# Designing a minibinder against an archaeal JAB domain-containing protein

Our target was a JAB domain-containing protein from Archaea: MRAIENSEIDSNQVCQNITRGEYQEDEVINSLRILGIQGRWDEVWNVSHALGVEISWIQDAEGTVFVDLGSSGEVRLSAPIGAVLPFRLWIHTHPWTAYWSFTDRTALRNFAGLLEVAIVLGNDHWKRSRCRLKMGEKLPDGIEDPLNMWTEEEIQNYPVISEVTV

We started from this minibinder: EPYSDEQVNGLQIFVLRYRYARREGDDDLPFDSQTLAAIEFVDQFGADIVIRFLIREYGLPEEEAREVVEELLRLRR

Here is the predicted structure of the unmutated complex.
């Protein structure tokens, strides 16, 4: 993962190429991967907005990043082949507002104890949730819904991305 | 395609859990809704079809695909 942290991405140019229809999907996916690693999450949102789809960016225990393109209104968290549990960080985008949709809450339930941190990106703000259930732990007695293992945290405004770590 | 998203997701998550258990020596495979969906995948289509799915669609080595399905069948009991 060290080798890609020095890559220079011009996200404005990426967005312009998308708007002109002059892009390759694999190049955009690679750009999103690097932008997410570098903590440039407002730029991840900008690229997602130019594409007109939600995206999913997930980093595994070894630091490998997997990016999926969704639809205009949702993106599903899947289990990529070759990933190493636990997943450290999941970042996904919304068209405008950072909130936990029904689809997002389903993903949080399914990945409780498998995913440590989830972030949803909005146009000028973002929101985080952290899982209190560690890999290998069982749900505490009295907890029926794994969603209850995820924290409720305050909305954050850009650009304090550089201080947010996985 | 005849497979449900829930069955596919459950099976994929189970593969990652199986690999984790073997790598880390932590053999506690949880019996939750995702594992149940993976078992239902095998119950509905049979072991041979699921093994081929894991090899062809998910990219597992054949030996590991067989081990995963055998573990799912063991957990069903």

Every structure and outcome here was predicted by computer, and none was tested in the lab.

## Round 1: I13T+L16F+R19E+Q34M

On the binder's first helix, I13 touched target F111, L16 lay against target A79, A83, L85 and F87, and R19 grazed I81 and G82. On its second helix, Q34 hydrogen-bonded to the backbone of target N110.

Together, the mutations greatly weakened predicted binding, leaving no reliable pose. Perhaps threonine was too polar, or phenylalanine too bulky, for that greasy surface.

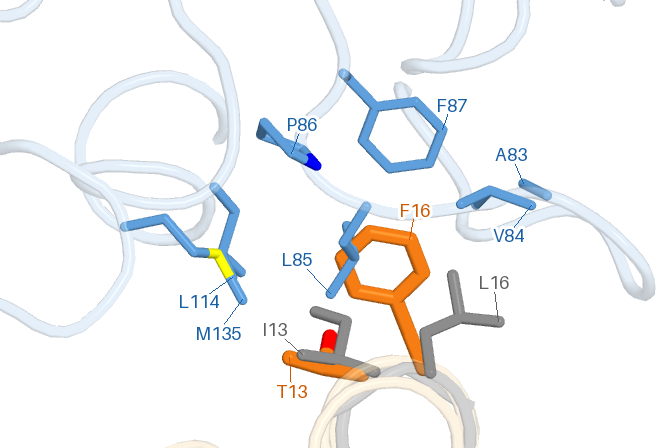
L16F and I13T are overlaid on the earlier pose near target L85, F87 and L114, with old side chains gray, new ones orange and target residues blue. Throughout, dashed lines are the polar contacts of just the one model drawn; only those that persist from model to model count as bonds in the text.

## Round 2: L16N+R23K+D26E+Q34S

Back on the starting design, L16 and Q34 changed along with R23, which brushed target V84, and D26, a loop residue without steady contact.

The prediction: a much worse binder, with no dependable placement. Asparagine may have been a poor partner for the nonpolar residues around position 16.

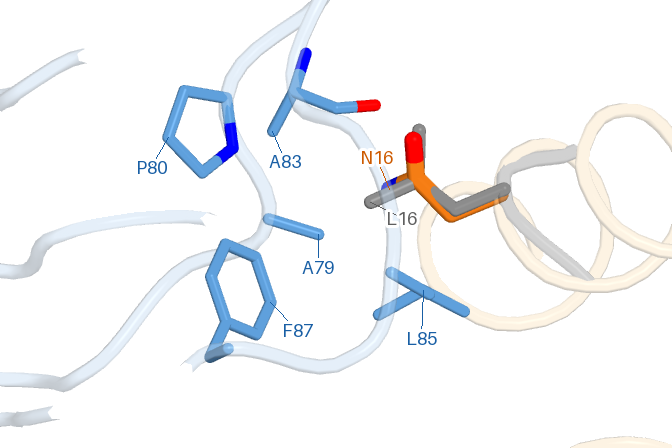
L16N is overlaid on the earlier pose near target A79, A83, L85 and F87.

## Round 3: L16T+D28S+Q34M+Y58L

Besides L16 and Q34, this round changed D28, which had no lasting contact, and Y58. From the third helix, that tyrosine touched target P80 and I81 and hydrogen-bonded to the A79 backbone.

This set was a large setback for modelled binding, and the pose became uncertain. Shortening both 16 and 58 plausibly removed too much packing.

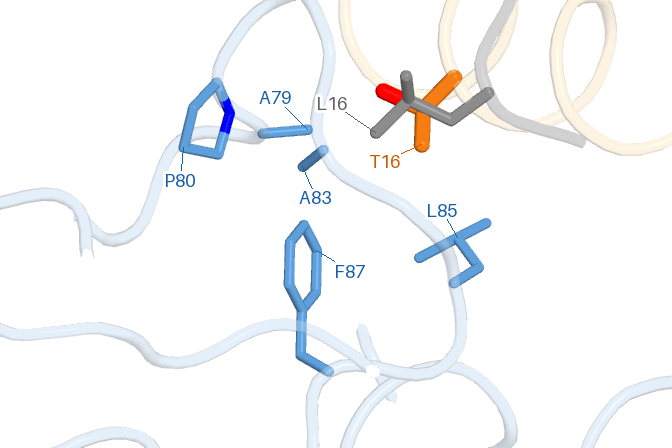
L16T is shown with target A79, A83, L85 and F87.

## Round 4: L16I+Y58F

At those same two contacts, leucine became its isomer and tyrosine lost its hydroxyl.

Computed against the working design, still our starting sequence, the outcome was strongly negative, with no trustworthy pose. Isoleucine branches closer to the backbone and may have fitted poorly, though the missing hydroxyl could also have mattered.

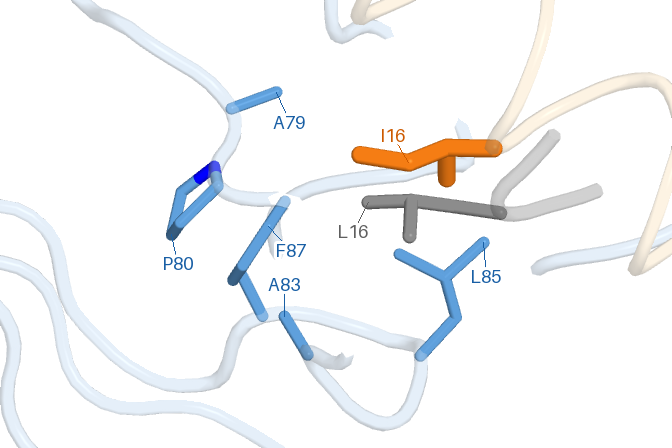
L16I is shown with target A79, A83, L85 and F87.

## Round 5: N9D+R23K+Q34K+F53Y

Binder N9 hydrogen-bonded to target R76, R23 grazed V84, Q34 held N110, and F53 had no steady contact.

The variant probably bound about equally, and we did not keep it. D9 and K23 formed salt bridges with target R76 and E62, while K34 preserved the N110 contacts. Exposed charge pairs often gain little, since both partners must shed water.

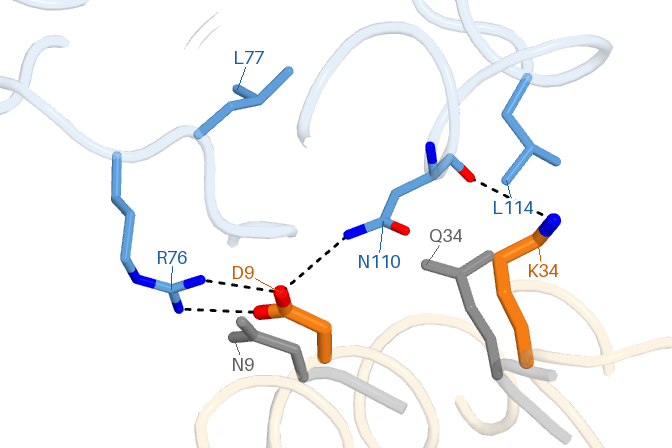
Q34K and N9D are shown with target R76 and N110.

## Round 6: Q12E+L16K+Y58K+G59N

Binder Q12 just reached target A79, and G59 had no regular partner. L16 and Y58 covered neighboring nonpolar parts of the target.

These mutations sharply weakened predicted binding, and no convincing pose emerged. Burying a charge at 16 was a likely cost, though it was not tested alone.

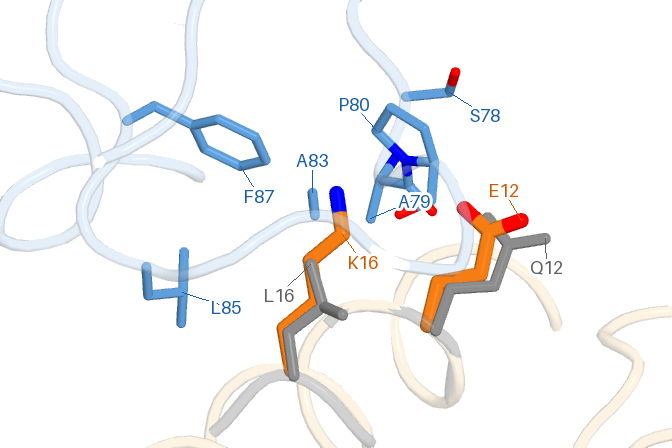
L16K and Q12E are overlaid on the earlier pose near target A79, L85 and F87.

## Round 7: R17A+Y20K+R23F+D28Q

Farther along the first helix, R17 rested on target L114 and Y20 on L85 and M135. R23 and D28 made little or no contact.

The model's verdict: a far worse binder, without a settled pose. Losing the long side chain at 17 and the ring at 20 may have stripped away packing.

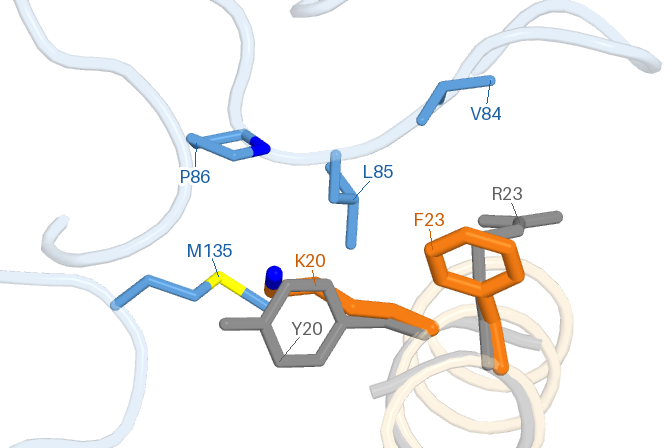
Y20K and R23F are overlaid on the earlier pose near target V84, L85 and M135.

## Round 8: L16E+G59Q

We returned to L16, in its hydrophobic patch, and to G59, which had no steady target contact.

The pair was a major setback for predicted binding, and the binder could not be placed reliably. Presumably the patch offered a carboxylate nothing in exchange for its water.

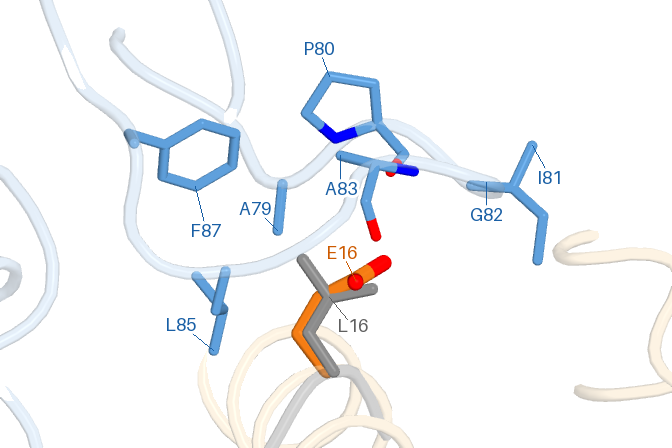
L16E is overlaid on the earlier pose near target A79, A83, L85 and F87.

## Round 9: D5E+R17M+Q34F+L60V

Binder D5 had no stable contact, R17 touched target L114, Q34 bonded to N110, and L60 leaned on I81.

Computed against the working design, the outcome was positive, and all four mutations went forward. M17 reached target L85 as well as L114, while F34 traded the hydrogen bond for packing on N110, F111 and L114. E5 and V60 had no steady contacts, and binder Y20 lost L85. Broader hydrophobic coverage was the likely benefit, though we could not credit one mutation.

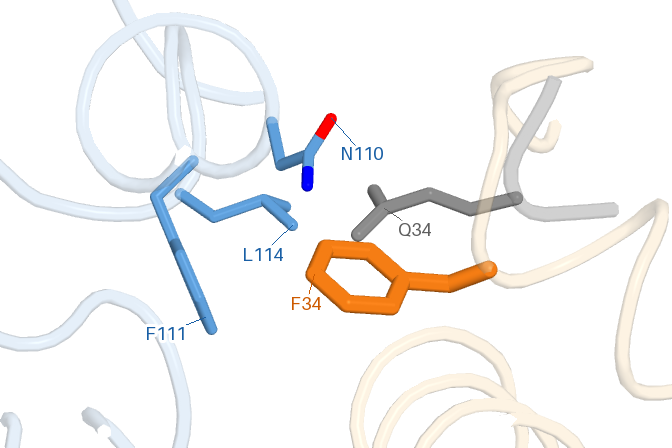
Q34F is shown with target N110, F111 and L114.

## Round 10: N9M+R19L+S33E+F34Y

In the new working design, N9 skimmed target L77 and S78, R19 had no steady partner, S33 hydrogen-bonded to N110, and F34 covered N110, F111 and L114.

This variant probably bound much worse. M9 reached target F111 and Y34 bonded to the N110 backbone, but Y34 left F111, E33 lost N110, and M17 and R23 lost their holds. The new contacts apparently could not repay those losses.

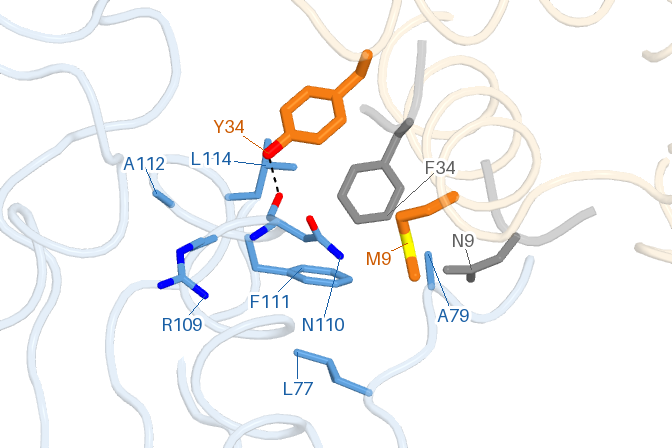
F34Y and N9M are shown with target L77, N110, F111 and L114.

## Round 11: I13A+F34Y

Both binder residues, I13 and F34, lay against target F111.

The two mutations greatly weakened modelled binding. A13 only grazed target A79, and Y34 kept N110 and F111 but lost L114. Alanine was probably too short, and the added hydroxyl may have shifted the ring.

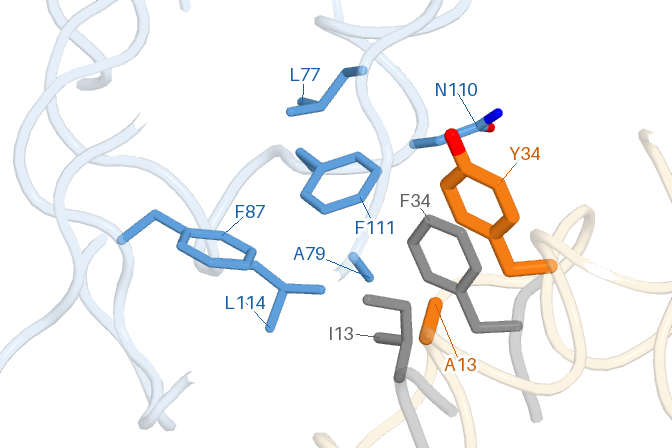
F34Y and I13A are shown with target A79, N110, F111 and L114.

## Round 12: N9Q+Q12T

Both positions made only glancing contact, N9 with target L77 and S78, and Q12 with A79.

The prediction: a better binder, which became the working design. Q9 hydrogen-bonded to target R76 and the L77 backbone, and T12 settled against I81. Glutamine's extra reach and threonine's methyl group likely suited this loop.

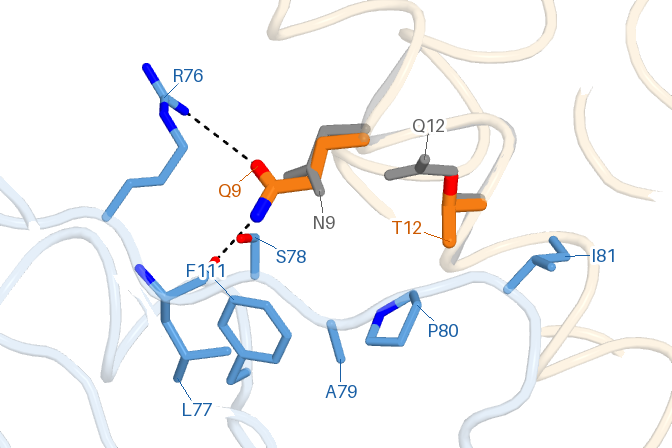
N9Q and Q12T are shown with target R76, L77, A79 and I81.

## Round 13: E5P+I13V+L16I+R23K

By now, binder E5 formed a salt bridge with target R76, and I13 touched F87 and F111. L16 sat on I81, A83 and L85, and R23 bonded to the L85 backbone.

This set was a setback for predicted binding. I16 kept leucine's partners, but V13 lost F87, and the salt bridge and backbone bond both disappeared. Those polar losses may have contributed.

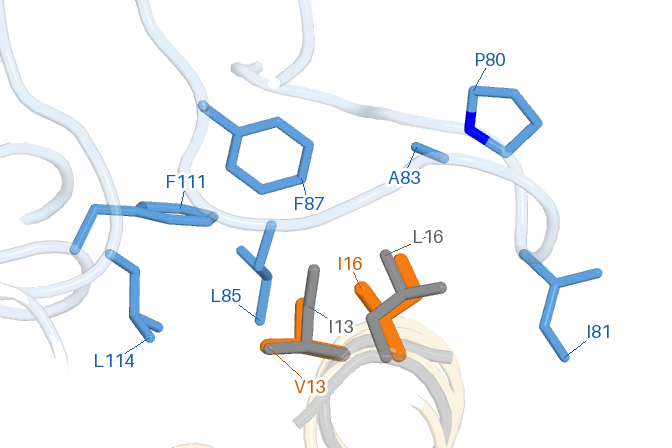
L16I and I13V are shown with target I81, L85, F87 and F111.

## Round 14: T12I+I13V+V42I+Y58K

Binder T12 and Y58 both touched target I81, I13 touched F87 and F111, and V42 had no steady contact.

Computed against the working design, the outcome was positive, so we kept all four. I12 covered target A79 and I81, and Q9 shifted from L77 to bond with S78 and the A79 backbone. V13 retained F111, K58 only brushed I81, and I42 stayed off the interface. A snugger first helix may have outweighed the lost tyrosine. Evidently, neither I13V nor Y58K had been enough to doom a design.

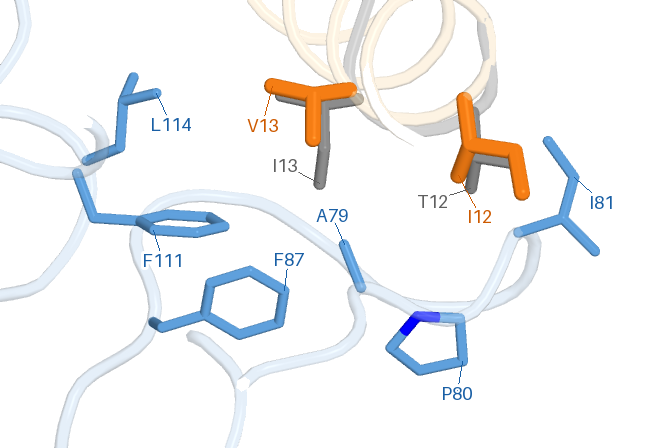
I13V and T12I are shown with target A79, I81, F87 and F111.

## Round 15: Q9E+L16F+R19Q+D28G

Binder Q9 held target S78 and A79, and L16 covered I81, A83 and L85. R19 now bonded to the I81 backbone, while D28 grazed K138.

The variant probably bound far worse, and its pose was unreliable. Crowding at 16 and lost hydrogen bonds were both plausible causes.

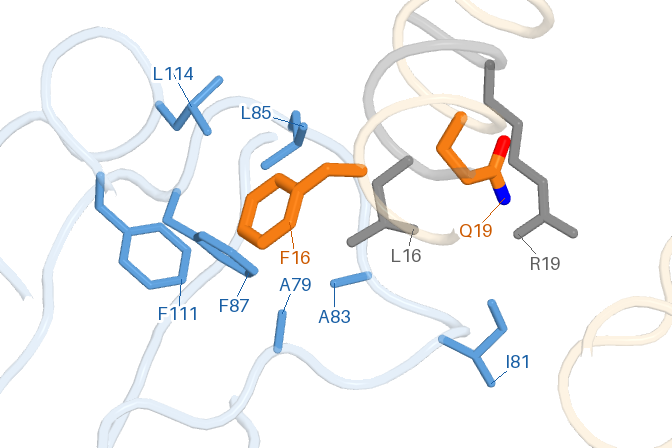
L16F and R19Q are overlaid on the earlier pose near target I81, A83 and L85.

## Round 16: Q9E+R19G

This round left L16 alone and changed Q9 and R19, both hydrogen-bonded to the target's S78–I81 stretch.

The pair severely weakened predicted binding, with no credible pose. Glutamate lacks glutamine's hydrogen-bond donor, and glycine both removes arginine's reach and tends to loosen a helix. Either might explain it.

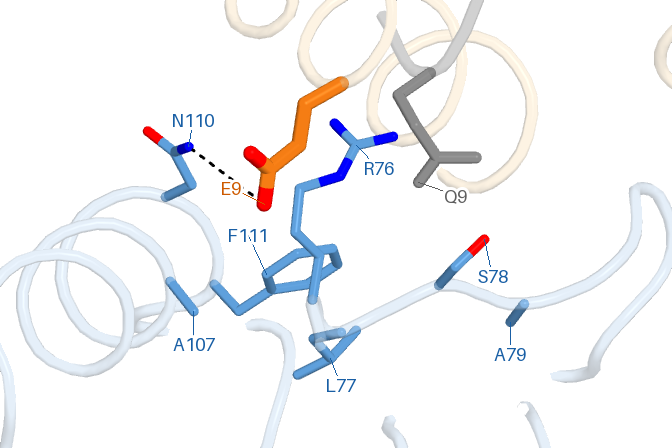
Q9E is shown with target R76, L77, S78 and A79.

## Round 17: Q9Y+M17N+D28E+K58F

Binder Q9 bonded to target S78 and A79, and M17 lay across L85 and L114. D28 and K58 made only light contact.

The computed result: a much worse binder, with no well-defined pose. Tyrosine may have been too large at 9, and asparagine too polar between two leucines.

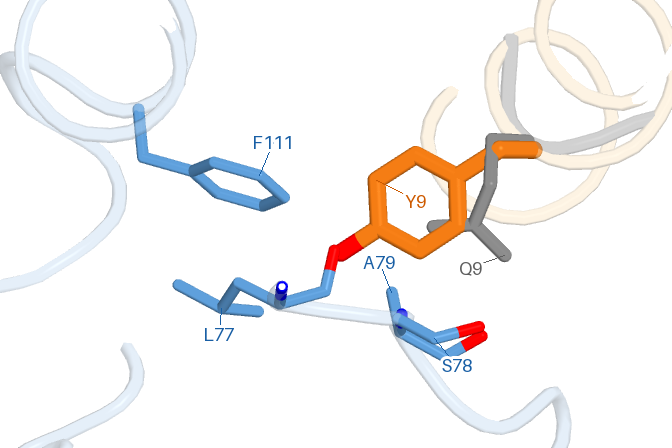
Q9Y is overlaid on the earlier pose near target L77, S78 and A79.

## Round 18: Y18L+F31K+D32T+E71A

Of these binder residues, only D32 approached the target, just brushing L114.

The set was a neutral change for predicted binding, and we did not adopt it. Q9 lost its bond to target S78, but none of the new side chains made steady contact, which probably explained the small effect.

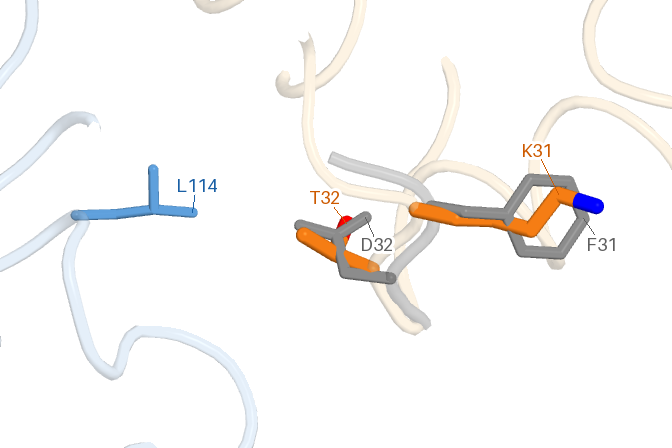
D32T and F31K are shown with target L114.

## What this target wanted

The best design came from round 14 and carried the mutations of rounds 9 and 12 as well. It was predicted to bind far better than the start, with a confidently modelled interface.

Its sequence was: EPYSEEQVQGLIVFVLMYRYARREGDDDLPFDSFTLAAIEFIDQFGADIVIRFLIREKGVPEEEAREVVEELLRLRR

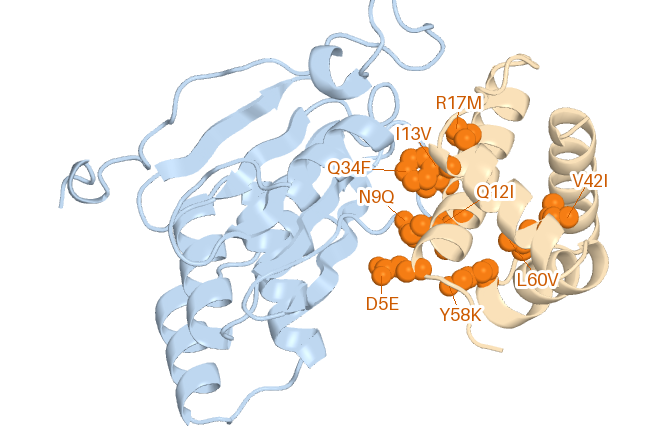
The final complex is shown with the target pale blue, the binder pale orange and side chains that differ from the start as orange spheres.

The predictions favored a hydrophobic face on the binder's first helix. I12 covered target A79 and I81, V13 met F111, L16 sat on I81, A83 and L85, and M17 bridged L85 and L114. Binder Y20 added contact with target M135, and V15 and V60 with I81. From the second helix, F34 covered target N110, F111 and L114.

Around that core, they favored hydrogen-bonding side chains: glutamine at 9 for target S78 and A79, arginines at 19 and 23 for the I81 and L85 backbones, and serine at 33 for N110.

What should you avoid? Every variant that replaced L16 or R19 had worse predicted binding. So did those with alanine or threonine at 13, alanine or asparagine at 17, tyrosine at 34, or glutamate or tyrosine in place of Q9. These mutations always came with others, so each warning remained an inference. Overall, the predictions favored well-fitted nonpolar packing edged with hydrogen bonds, while extra salt bridges brought no clear gain.